One phenylalanine stands out among the many arginines at this site on RNA 2',3'-cyclic phosphodiesterase from Marinobacter, offering an aromatic ring amid positive charges.

The target sequence is: MKSDKLRLFTGIELPETIRQAIPDCQCHLPGARWQTFGQLHLTVNFIGAVSPALAEEIAARVRDTQFAPFSVVLTGAGHFRTRAVWLGVEPEAPLIDLHNQDKAALTALGVTLDNRHYRPHVTLARMASGAQREDIARYVKAFRDFHCAPFDVRQLALFSSTPGVGGSRYEIIARSGEAR

The starting binder, a three-helix design of 73 residues, is: GKLEELAEEALQISMEEMGDVENLELLFEDVFDAMLVLAEDYDFTEAEIRKQAEKAVQDYAEEEKEYYEEDDD

Computed backbone of the complex, before any changes:
Amino acid sequence: MKSDKLRLFTGIELPETIRQAIPDCQCHLPGARWQTFGQLHLTVNFIGAVSPALAEEIAARVRDTQFAPFSVVLTGAGHFRTRAVWLGVEPEAPLIDLHNQDKAALTALGVTLDNRHYRPHVTLARMASGAQREDIARYVKAFRDFHCAPFDVRQLALFSSTPGVGGSRYEIIARSGEAR
Amino acid sequence: GKLEELAEEALQISMEEMGDVENLELLFEDVFDAMLVLAEDYDFTEAEIRKQAEKAVQDYAEEEKEYYEEDDD
Repeated sequence: MKSDKLRLFTGIELPETIRQAIPDCQCHLPGARWQTFGQLHLTVNFIGAVSPALAEEIAARVRDTQFAPFSVVLTGAGHFRTRAVWLGVEPEAPLIDLHNQDKAALTALGVTLDNRHYRPHVTLARMASGAQREDIARYVKAFRDFHCAPFDVRQLALFSSTPGVGGSRYEIIARSGEAR
Repeated sequence: GKLEELAEEALQISMEEMGDVENLELLFEDVFDAMLVLAEDYDFTEAEIRKQAEKAVQDYAEEEKEYYEEDDD
């Protein structure tokens, strides 16, 4: 295969019960390409395409990650411009701490990461280029108070992403606290 | 055309994970790599794919600049 790079990100695996609840707010937005059950995730750091050798180093580092478990709630619809709608996460502070811990480890391995301020979220939909600002504003207002049940964050996971028509396919290739 | 269509899909895929990306070089690299996968079954050259990825990211950057200028009122 000419392209043997792996497209990676670190993230939080959402419990099945949470993934089953999210469709209750995946409605009432014209032009939305809704994330599927298998596509829902909470990114900690986006890494991008890396060599298999670097991927193995990252996986090993993810397996060695240690942090105190914490509880979060997915709550509150938001948006990035007219391109995406998402659910927020509360409290944000423990995820921001995990993000910074993970960022330091990834940077030590030579990964170049974006400098954008980290905002924990779960993407609900990508929007087509013709998305209307009014529709998004109406959606965000309607689901401002939507929330799921609390869940525990106990592991950092390393996901691989395979681009495809209709969105990416994700697989977990390492979890913190687990041997190979 | 098809190449332009694949570039828009790649941009959406990259934006799915990166969100509001500040580093456009990182965005370009991810868009280009995603296009290599999406275009695997077509007869496009790497040079054609790279040029289209550059254009897509440049267009995104101009659209974002205009968006902020209009919405700061």

Every structure and every verdict on binding here comes from computation, and none from experiment. Each variant is made from the best design so far, called the template, and compared with it. All mutations are in the binder.

What happens on changing tyrosine 60 to phenylalanine in the third helix?

Predicted affinity rises, and this variant becomes the template. Tyr60 only grazes the target's Arg83, whereas Phe60 packs against it, so losing the hydroxyl may let the ring settle closer. Contacts shift elsewhere too: the binder's Glu17 gains a salt bridge to the target's Arg7.

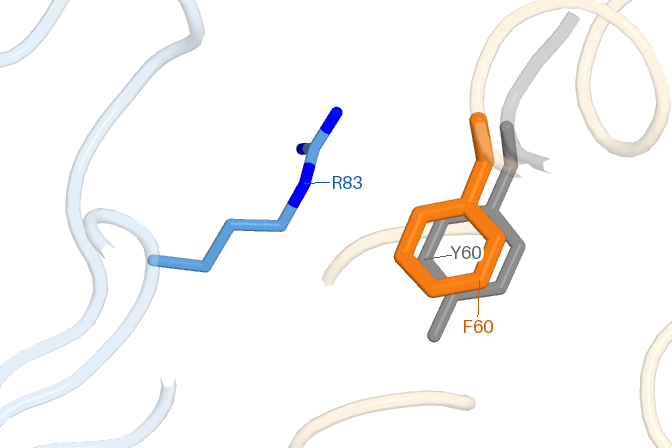
Tyrosine 60 (gray, the old side chain) to phenylalanine (orange, the new one), with the target's Arg83 in blue. Only one of the repeated predictions is pictured each time, with dashes for its possible hydrogen bonds; some don't hold up in repeat predictions, and the text doesn't count them.

How does lengthening a loop residue, aspartate 20 to glutamate, affect the design?

It ranks about the same, and the template stays. The longer acid trades salt bridges with the target's Arg81 and Arg116 for one with Arg119, while still touching Phe80 and keeping its backbone hydrogen bond to Arg116. The exchange appears roughly even.

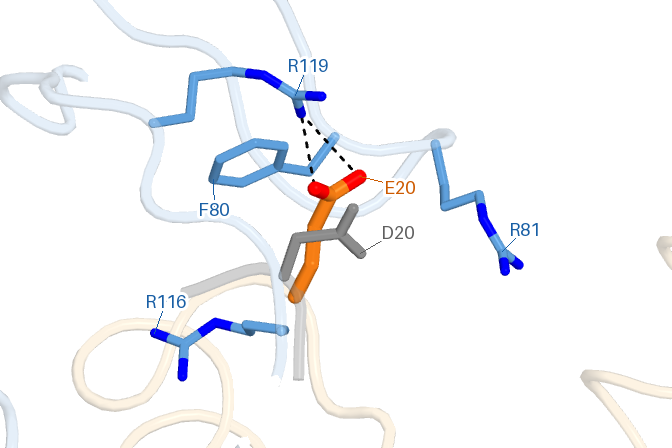
Aspartate 20 to glutamate, with the target's Phe80, Arg81, Arg116 and Arg119.

What follows from changing glutamate 64 to methionine in the third helix?

Predicted affinity hardly moves, so the mutation is not kept. Methionine lies against the target's Arg81 as glutamate does but cannot form the salt bridge, which suggests that this charge pair is dispensable.

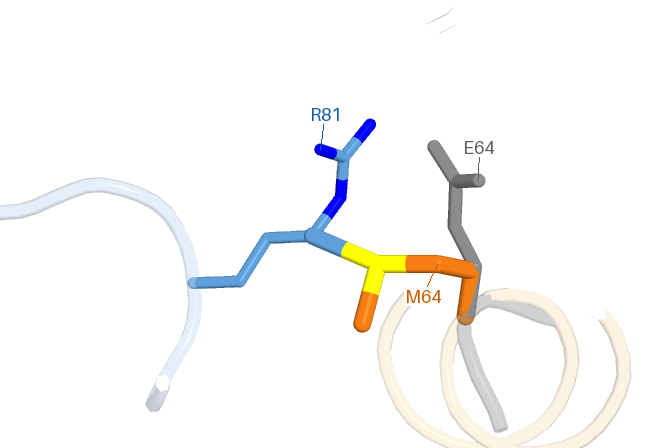
Glutamate 64 to methionine, beside the target's Arg81.

How does glutamine 12 to lysine, in the first helix, fare?

The variant ranks worse. Gln12 hydrogen-bonds to the target's Arg33 and the backbone of Met127, and rests against Arg126. Lysine loses those bonds and merely brushes Arg126 and Ser129. Its positive tip cannot accept a hydrogen bond and is probably unwelcome among arginines.

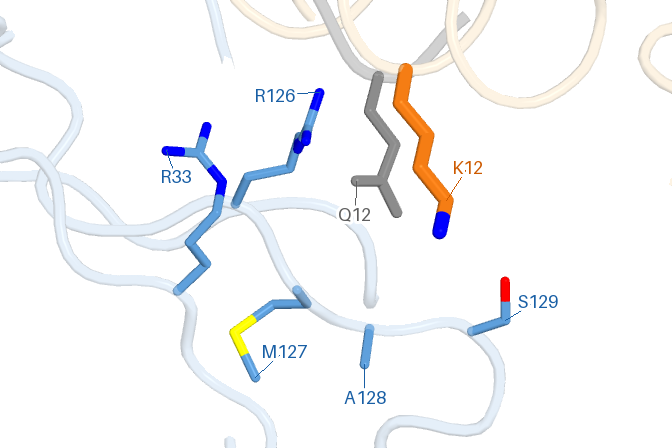
Glutamine 12 to lysine, with the target's Arg33, Arg126, Met127 and Ser129.

What about glutamate 16 to tyrosine, one turn along that helix?

This mutation is expected to reduce affinity. Glu16 hydrogen-bonds to the target's His41 and Thr123 and leans on Arg126. Tyrosine touches all three, giving up the bond to Thr123 while adding bonds to Gln35 and the Gln39 backbone. The contacts alone do not explain the decline.

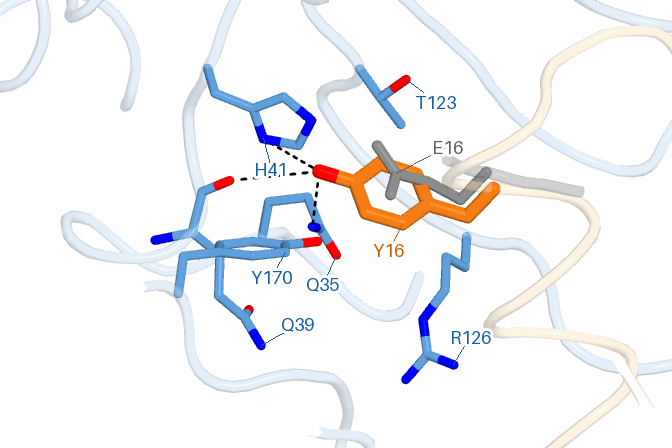
Glutamate 16 to tyrosine, among the target's Gln35, Gln39, His41, Thr123 and Arg126.

Where does leucine 26 to isoleucine, in the second helix, leave the design?

Predicted affinity falls. Both isomers pack against the target's Asp114, so the local contacts offer no clear cause. Isoleucine branches closer to the backbone, which may fit this helical position less comfortably.

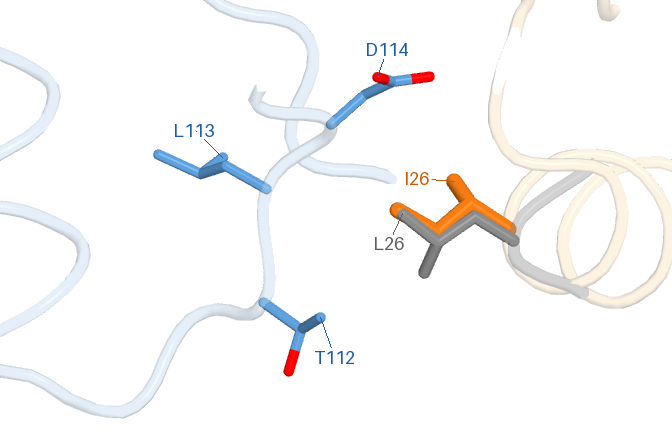
Leucine 26 to isoleucine, near the target's Thr112, Leu113 and Asp114.

What results from combining serine 14 to proline and glutamate 17 to aspartate in the first helix with glutamate 64 to alanine and tyrosine 68 to threonine in the third?

The variant ranks far worse and docks differently. Glu17 reaches the target's Arg7, Phe46, Ser161, Ser168 and Tyr170, but Asp17 sits instead by Phe80, His121, Thr123 and Arg126. Position 14 moves from the edge of the target's Arg7 to Phe80, and positions 64 and 68 both let go of Arg81. Proline may distort the helix, although no single mutation can be blamed.

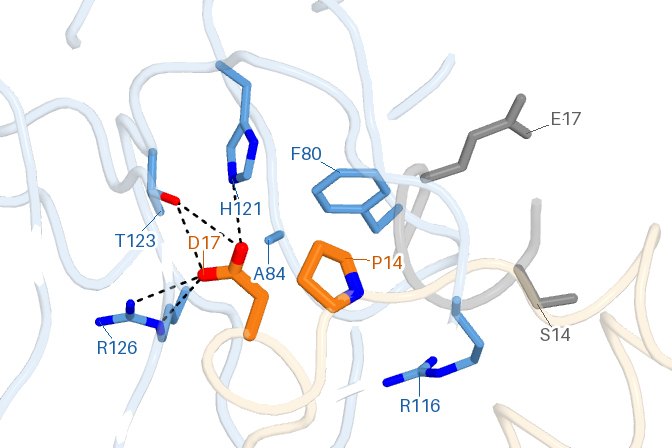
Glutamate 17 to aspartate and serine 14 to proline, with the old binder laid onto the new pose near the target's Phe80, His121, Thr123 and Arg126.

What does glutamate 17 to lysine do on its own?

Predicted affinity falls sharply, and the binder can no longer be placed reliably on the target. Glu17 forms a salt bridge with the target's Arg7 and hydrogen bonds with Ser161, Ser168 and Tyr170. An arginine and a cluster of hydroxyls suit a carboxylate, so reversing the charge plausibly removes an anchor.

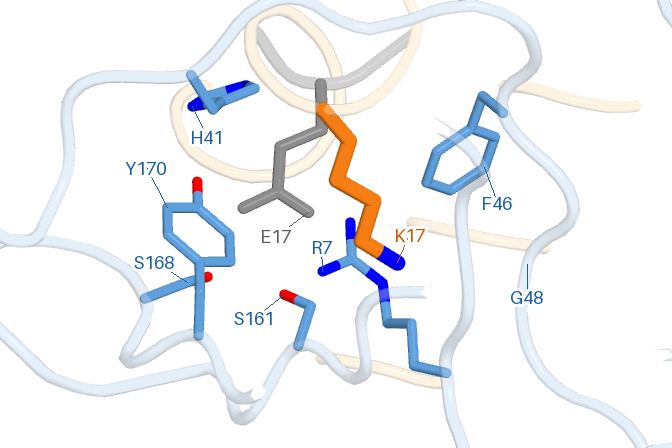
Glutamate 17 to lysine, laid onto the template's pose among the target's Arg7, Phe46, Ser161, Ser168 and Tyr170.

How do glutamate 8 to lysine, glutamine 12 to arginine, glutamate 17 to lysine and glutamate 63 to aspartate behave together?

They rank far worse, again without a trustworthy pose. In the template, Glu8 skims the target's Ser129, Gln12 bonds to its Arg33, Glu17 pairs with its Arg7, and Glu63 in the third helix pairs with its Arg83. Added positive charge on the first helix probably opposes the arginines, but Lys17 alone already upsets docking, so the other mutations cannot be judged.

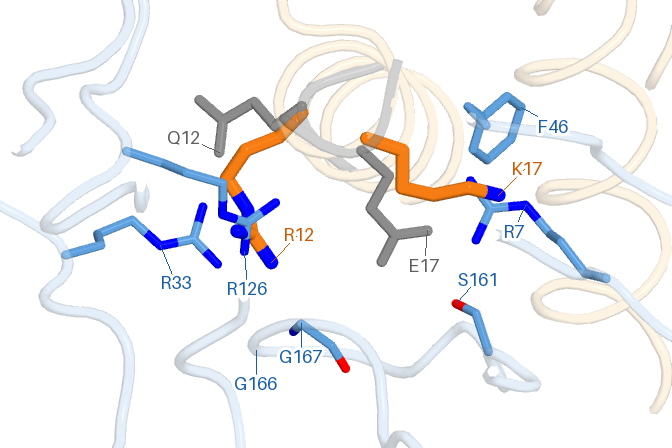
Glutamate 17 to lysine and glutamine 12 to arginine, laid onto the template's pose near the target's Arg7, Arg33, Phe46 and Arg126.

What comes of methionine 18 to phenylalanine, aspartate 20 to isoleucine, valine 37 to isoleucine and phenylalanine 60 to alanine, spread over all three helices and a loop?

The set is expected to reduce affinity greatly. Phe18 and Ile37 preserve packing against the target's Phe46 and Pro163, respectively. Ile20 still touches the target's Phe80 but loses the salt bridges to Arg81 and Arg116, and Ala60 scarcely reaches its Arg83. The binder's Glu17 also loses its bonds to the target's Arg7 and Ser161. Any of these losses may contribute.

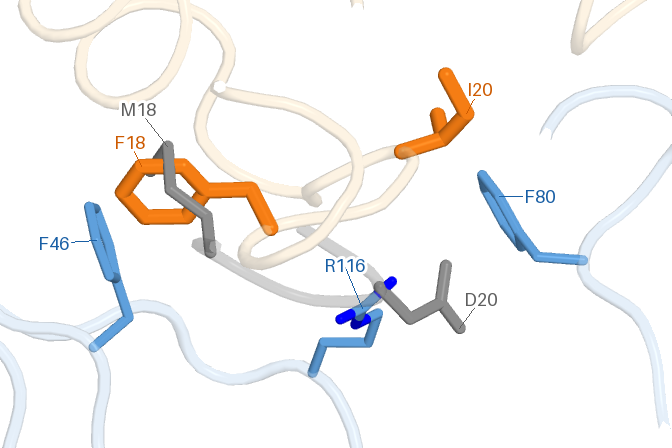
Aspartate 20 to isoleucine and methionine 18 to phenylalanine, with the old binder laid onto the new pose by the target's Phe46, Phe80 and Arg116.

What is the effect of glutamate 8 to threonine in the first helix?

The ranking is essentially unchanged, and the template stays. Glu8 makes only glancing contact with the target's Ser129, and threonine makes no lasting contact, so there seems little to lose.

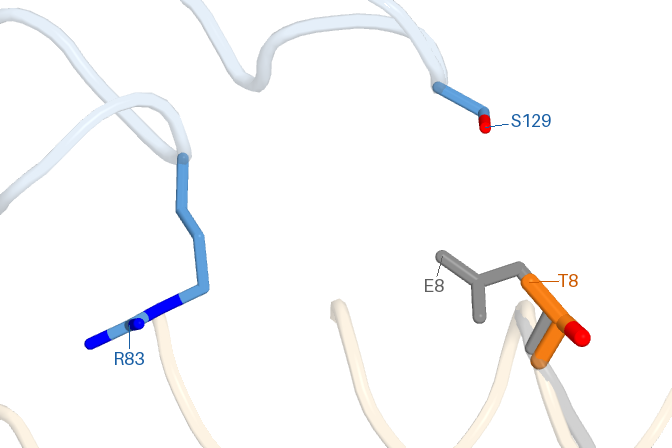
Glutamate 8 to threonine, with the target's Arg83 and Ser129.

How does the design respond to shortening glutamate 16 to aspartate?

It ranks worse. Aspartate loses the hydrogen bond to the target's His41, though it bonds to Gln35, Thr123 and Tyr170 and forms a salt bridge with Arg126. Meanwhile the binder's Glu9 loses its own bridge to that arginine, so the new contacts may come at the expense of more useful ones.

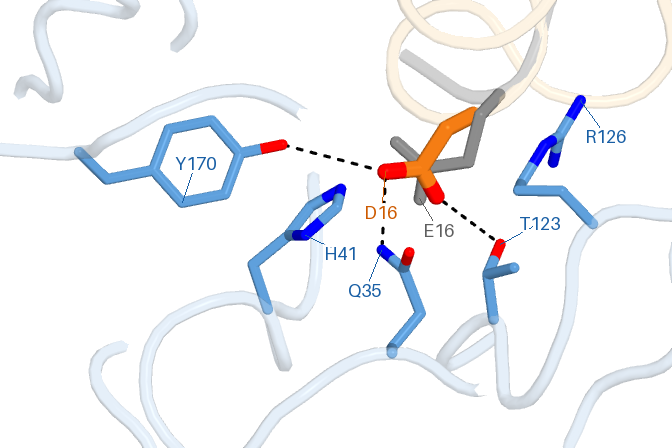
Glutamate 16 to aspartate, among the target's Gln35, His41, Thr123, Arg126 and Tyr170.

What happens with serine 14 to alanine in the first helix?

Predicted affinity drops. Ser14 only just meets the target's Arg7, and alanine has no stable contact. The cost may be indirect, since the binder's Glu17 loses both its hydrogen bond and its packing with the target's Tyr170.

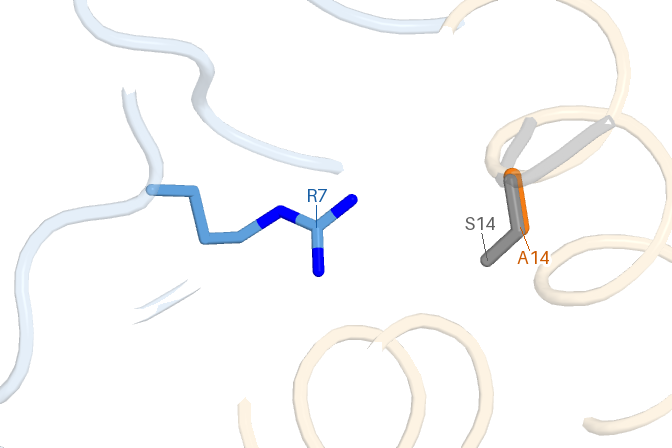
Serine 14 to alanine, beside the target's Arg7.

How does a variant with glutamate 9 to arginine, leucine 11 to tyrosine, glutamate 16 to aspartate and glutamate 64 to aspartate compare?

It ranks far worse. Glu9, in the first helix, bridges the target's Arg33 and Arg126, whereas Arg9 puts a like charge beside Arg33. Position 11 goes from no regular contact to grazing the target's Arg83, and the acid at 64 switches from Arg81 to Arg83. Asp16, already unfavorable alone, again pairs with the target's Arg126. Repulsion is a likely contributor, but this variant does not isolate it.

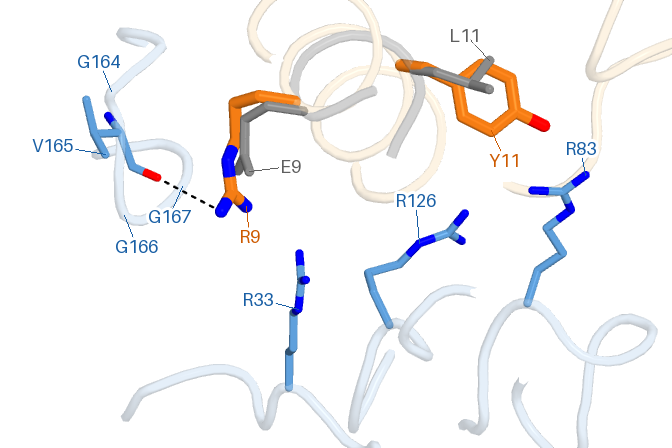
Glutamate 9 to arginine and leucine 11 to tyrosine, with the target's Arg33, Arg83, Arg126 and Val165.

What does glutamate 9 to lysine do by itself?

A large fall in predicted affinity follows. The salt bridges to the target's Arg33 and Arg126 vanish, along with hydrogen bonds to the backbone of Gly166 and Gly167, leaving a faint touch on Val165. Both positive replacements at this position point to a need for an acid.

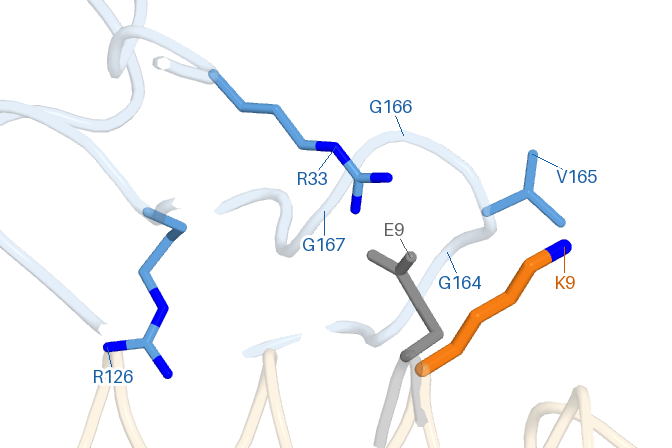
Glutamate 9 to lysine, with the target's Arg33, Arg126, Val165, Gly166 and Gly167.

What follows from aspartate 30 to alanine in the second helix?

The mutation is expected to enhance affinity, and it joins Phe60 in the template. Ala30 gives up a salt bridge with the target's Arg7 but hydrogen-bonds to it through the backbone and still packs against Phe46. The binder's Ser14 also gains a hydrogen bond to that arginine. A small nonpolar group may suit the aromatic ring better than a charge does.

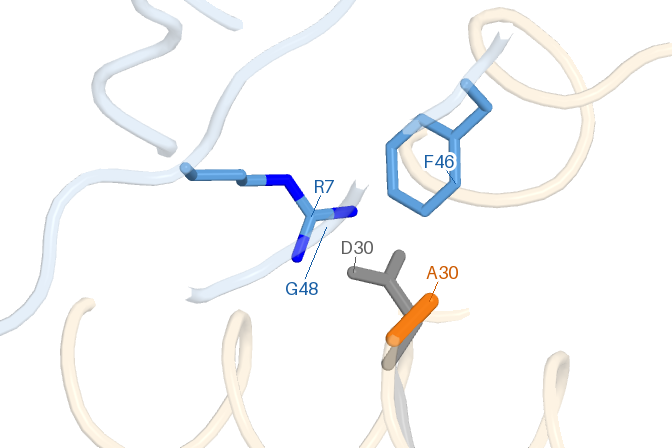
Aspartate 30 to alanine, with the target's Arg7, Phe46 and Gly48.

What results from glutamate 16 to alanine and methionine 18 to alanine in the first helix, with leucine 26 to phenylalanine and valine 37 to alanine in the second?

The variant ranks better, and all four mutations are kept. Ala16 drops the current template's bonds to the target's Gln35 and Arg126, but still touches Arg126 and bonds through its backbone to His41. Ala18 stays against the target's Phe46 and adds a backbone bond to Arg116. Phe26 exchanges the target's Thr112 for Phe46 while retaining Leu113 and Asp114, and Ala37 remains against its Pro163. Smaller side chains may allow a closer approach while the new ring adds aromatic packing, but the credit cannot be divided.

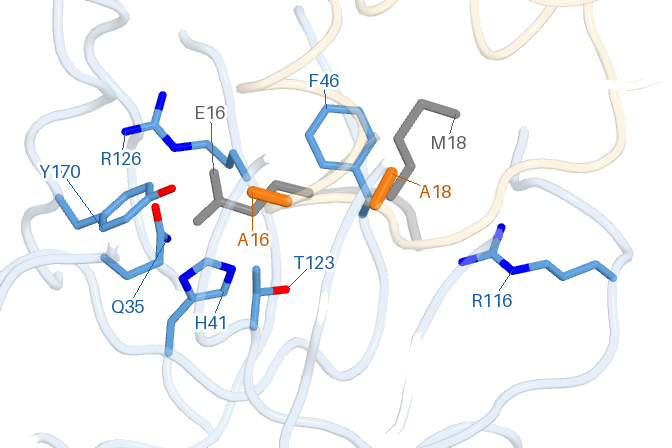
Glutamate 16 to alanine and methionine 18 to alanine, with the target's Gln35, His41, Phe46, Arg116 and Arg126.

That variant is the best overall and ranks far better than the start, with a confidently modelled interface. It carries Ala16, Ala18, Phe26, Ala30, Ala37 and Phe60.

Its sequence is: GKLEELAEEALQISMAEAGDVENLEFLFEAVFDAMLALAEDYDFTEAEIRKQAEKAVQDFAEEEKEYYEEDDD

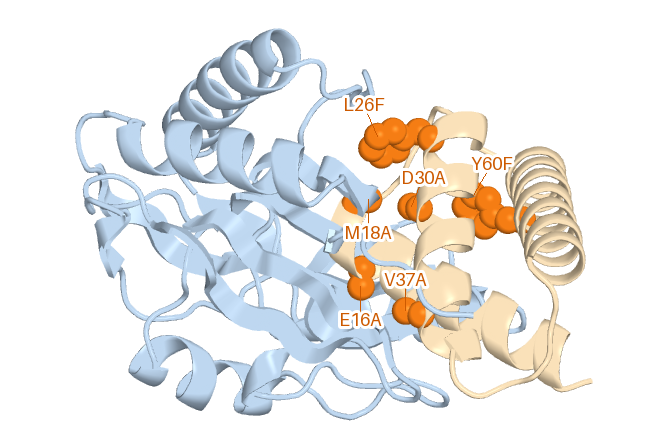
The final complex, with the target pale blue, the binder pale orange and side chains that differ from the start as orange spheres.

The predictions favor a binder anchored by two glutamates on its first helix: Glu9 facing the target's Arg33 and Arg126, and Glu17 facing its Arg7 and nearby hydroxyls. Between them, they favor keeping the neutral, polar Gln12 and Ser14. Elsewhere they favor nonpolar packing, with Phe60 against the target's Arg83 and Ala30 against its Phe46. Phe26 and the alanines at 16, 18 and 37 are supported only as a group.

The modelled results argue against positive charge at binder positions 9, 12 and 17, tyrosine or aspartate at 16, and isoleucine at 26. They do not reward every salt bridge: the one at position 64 appears optional, and position 30 ranks better with alanine than with its acid.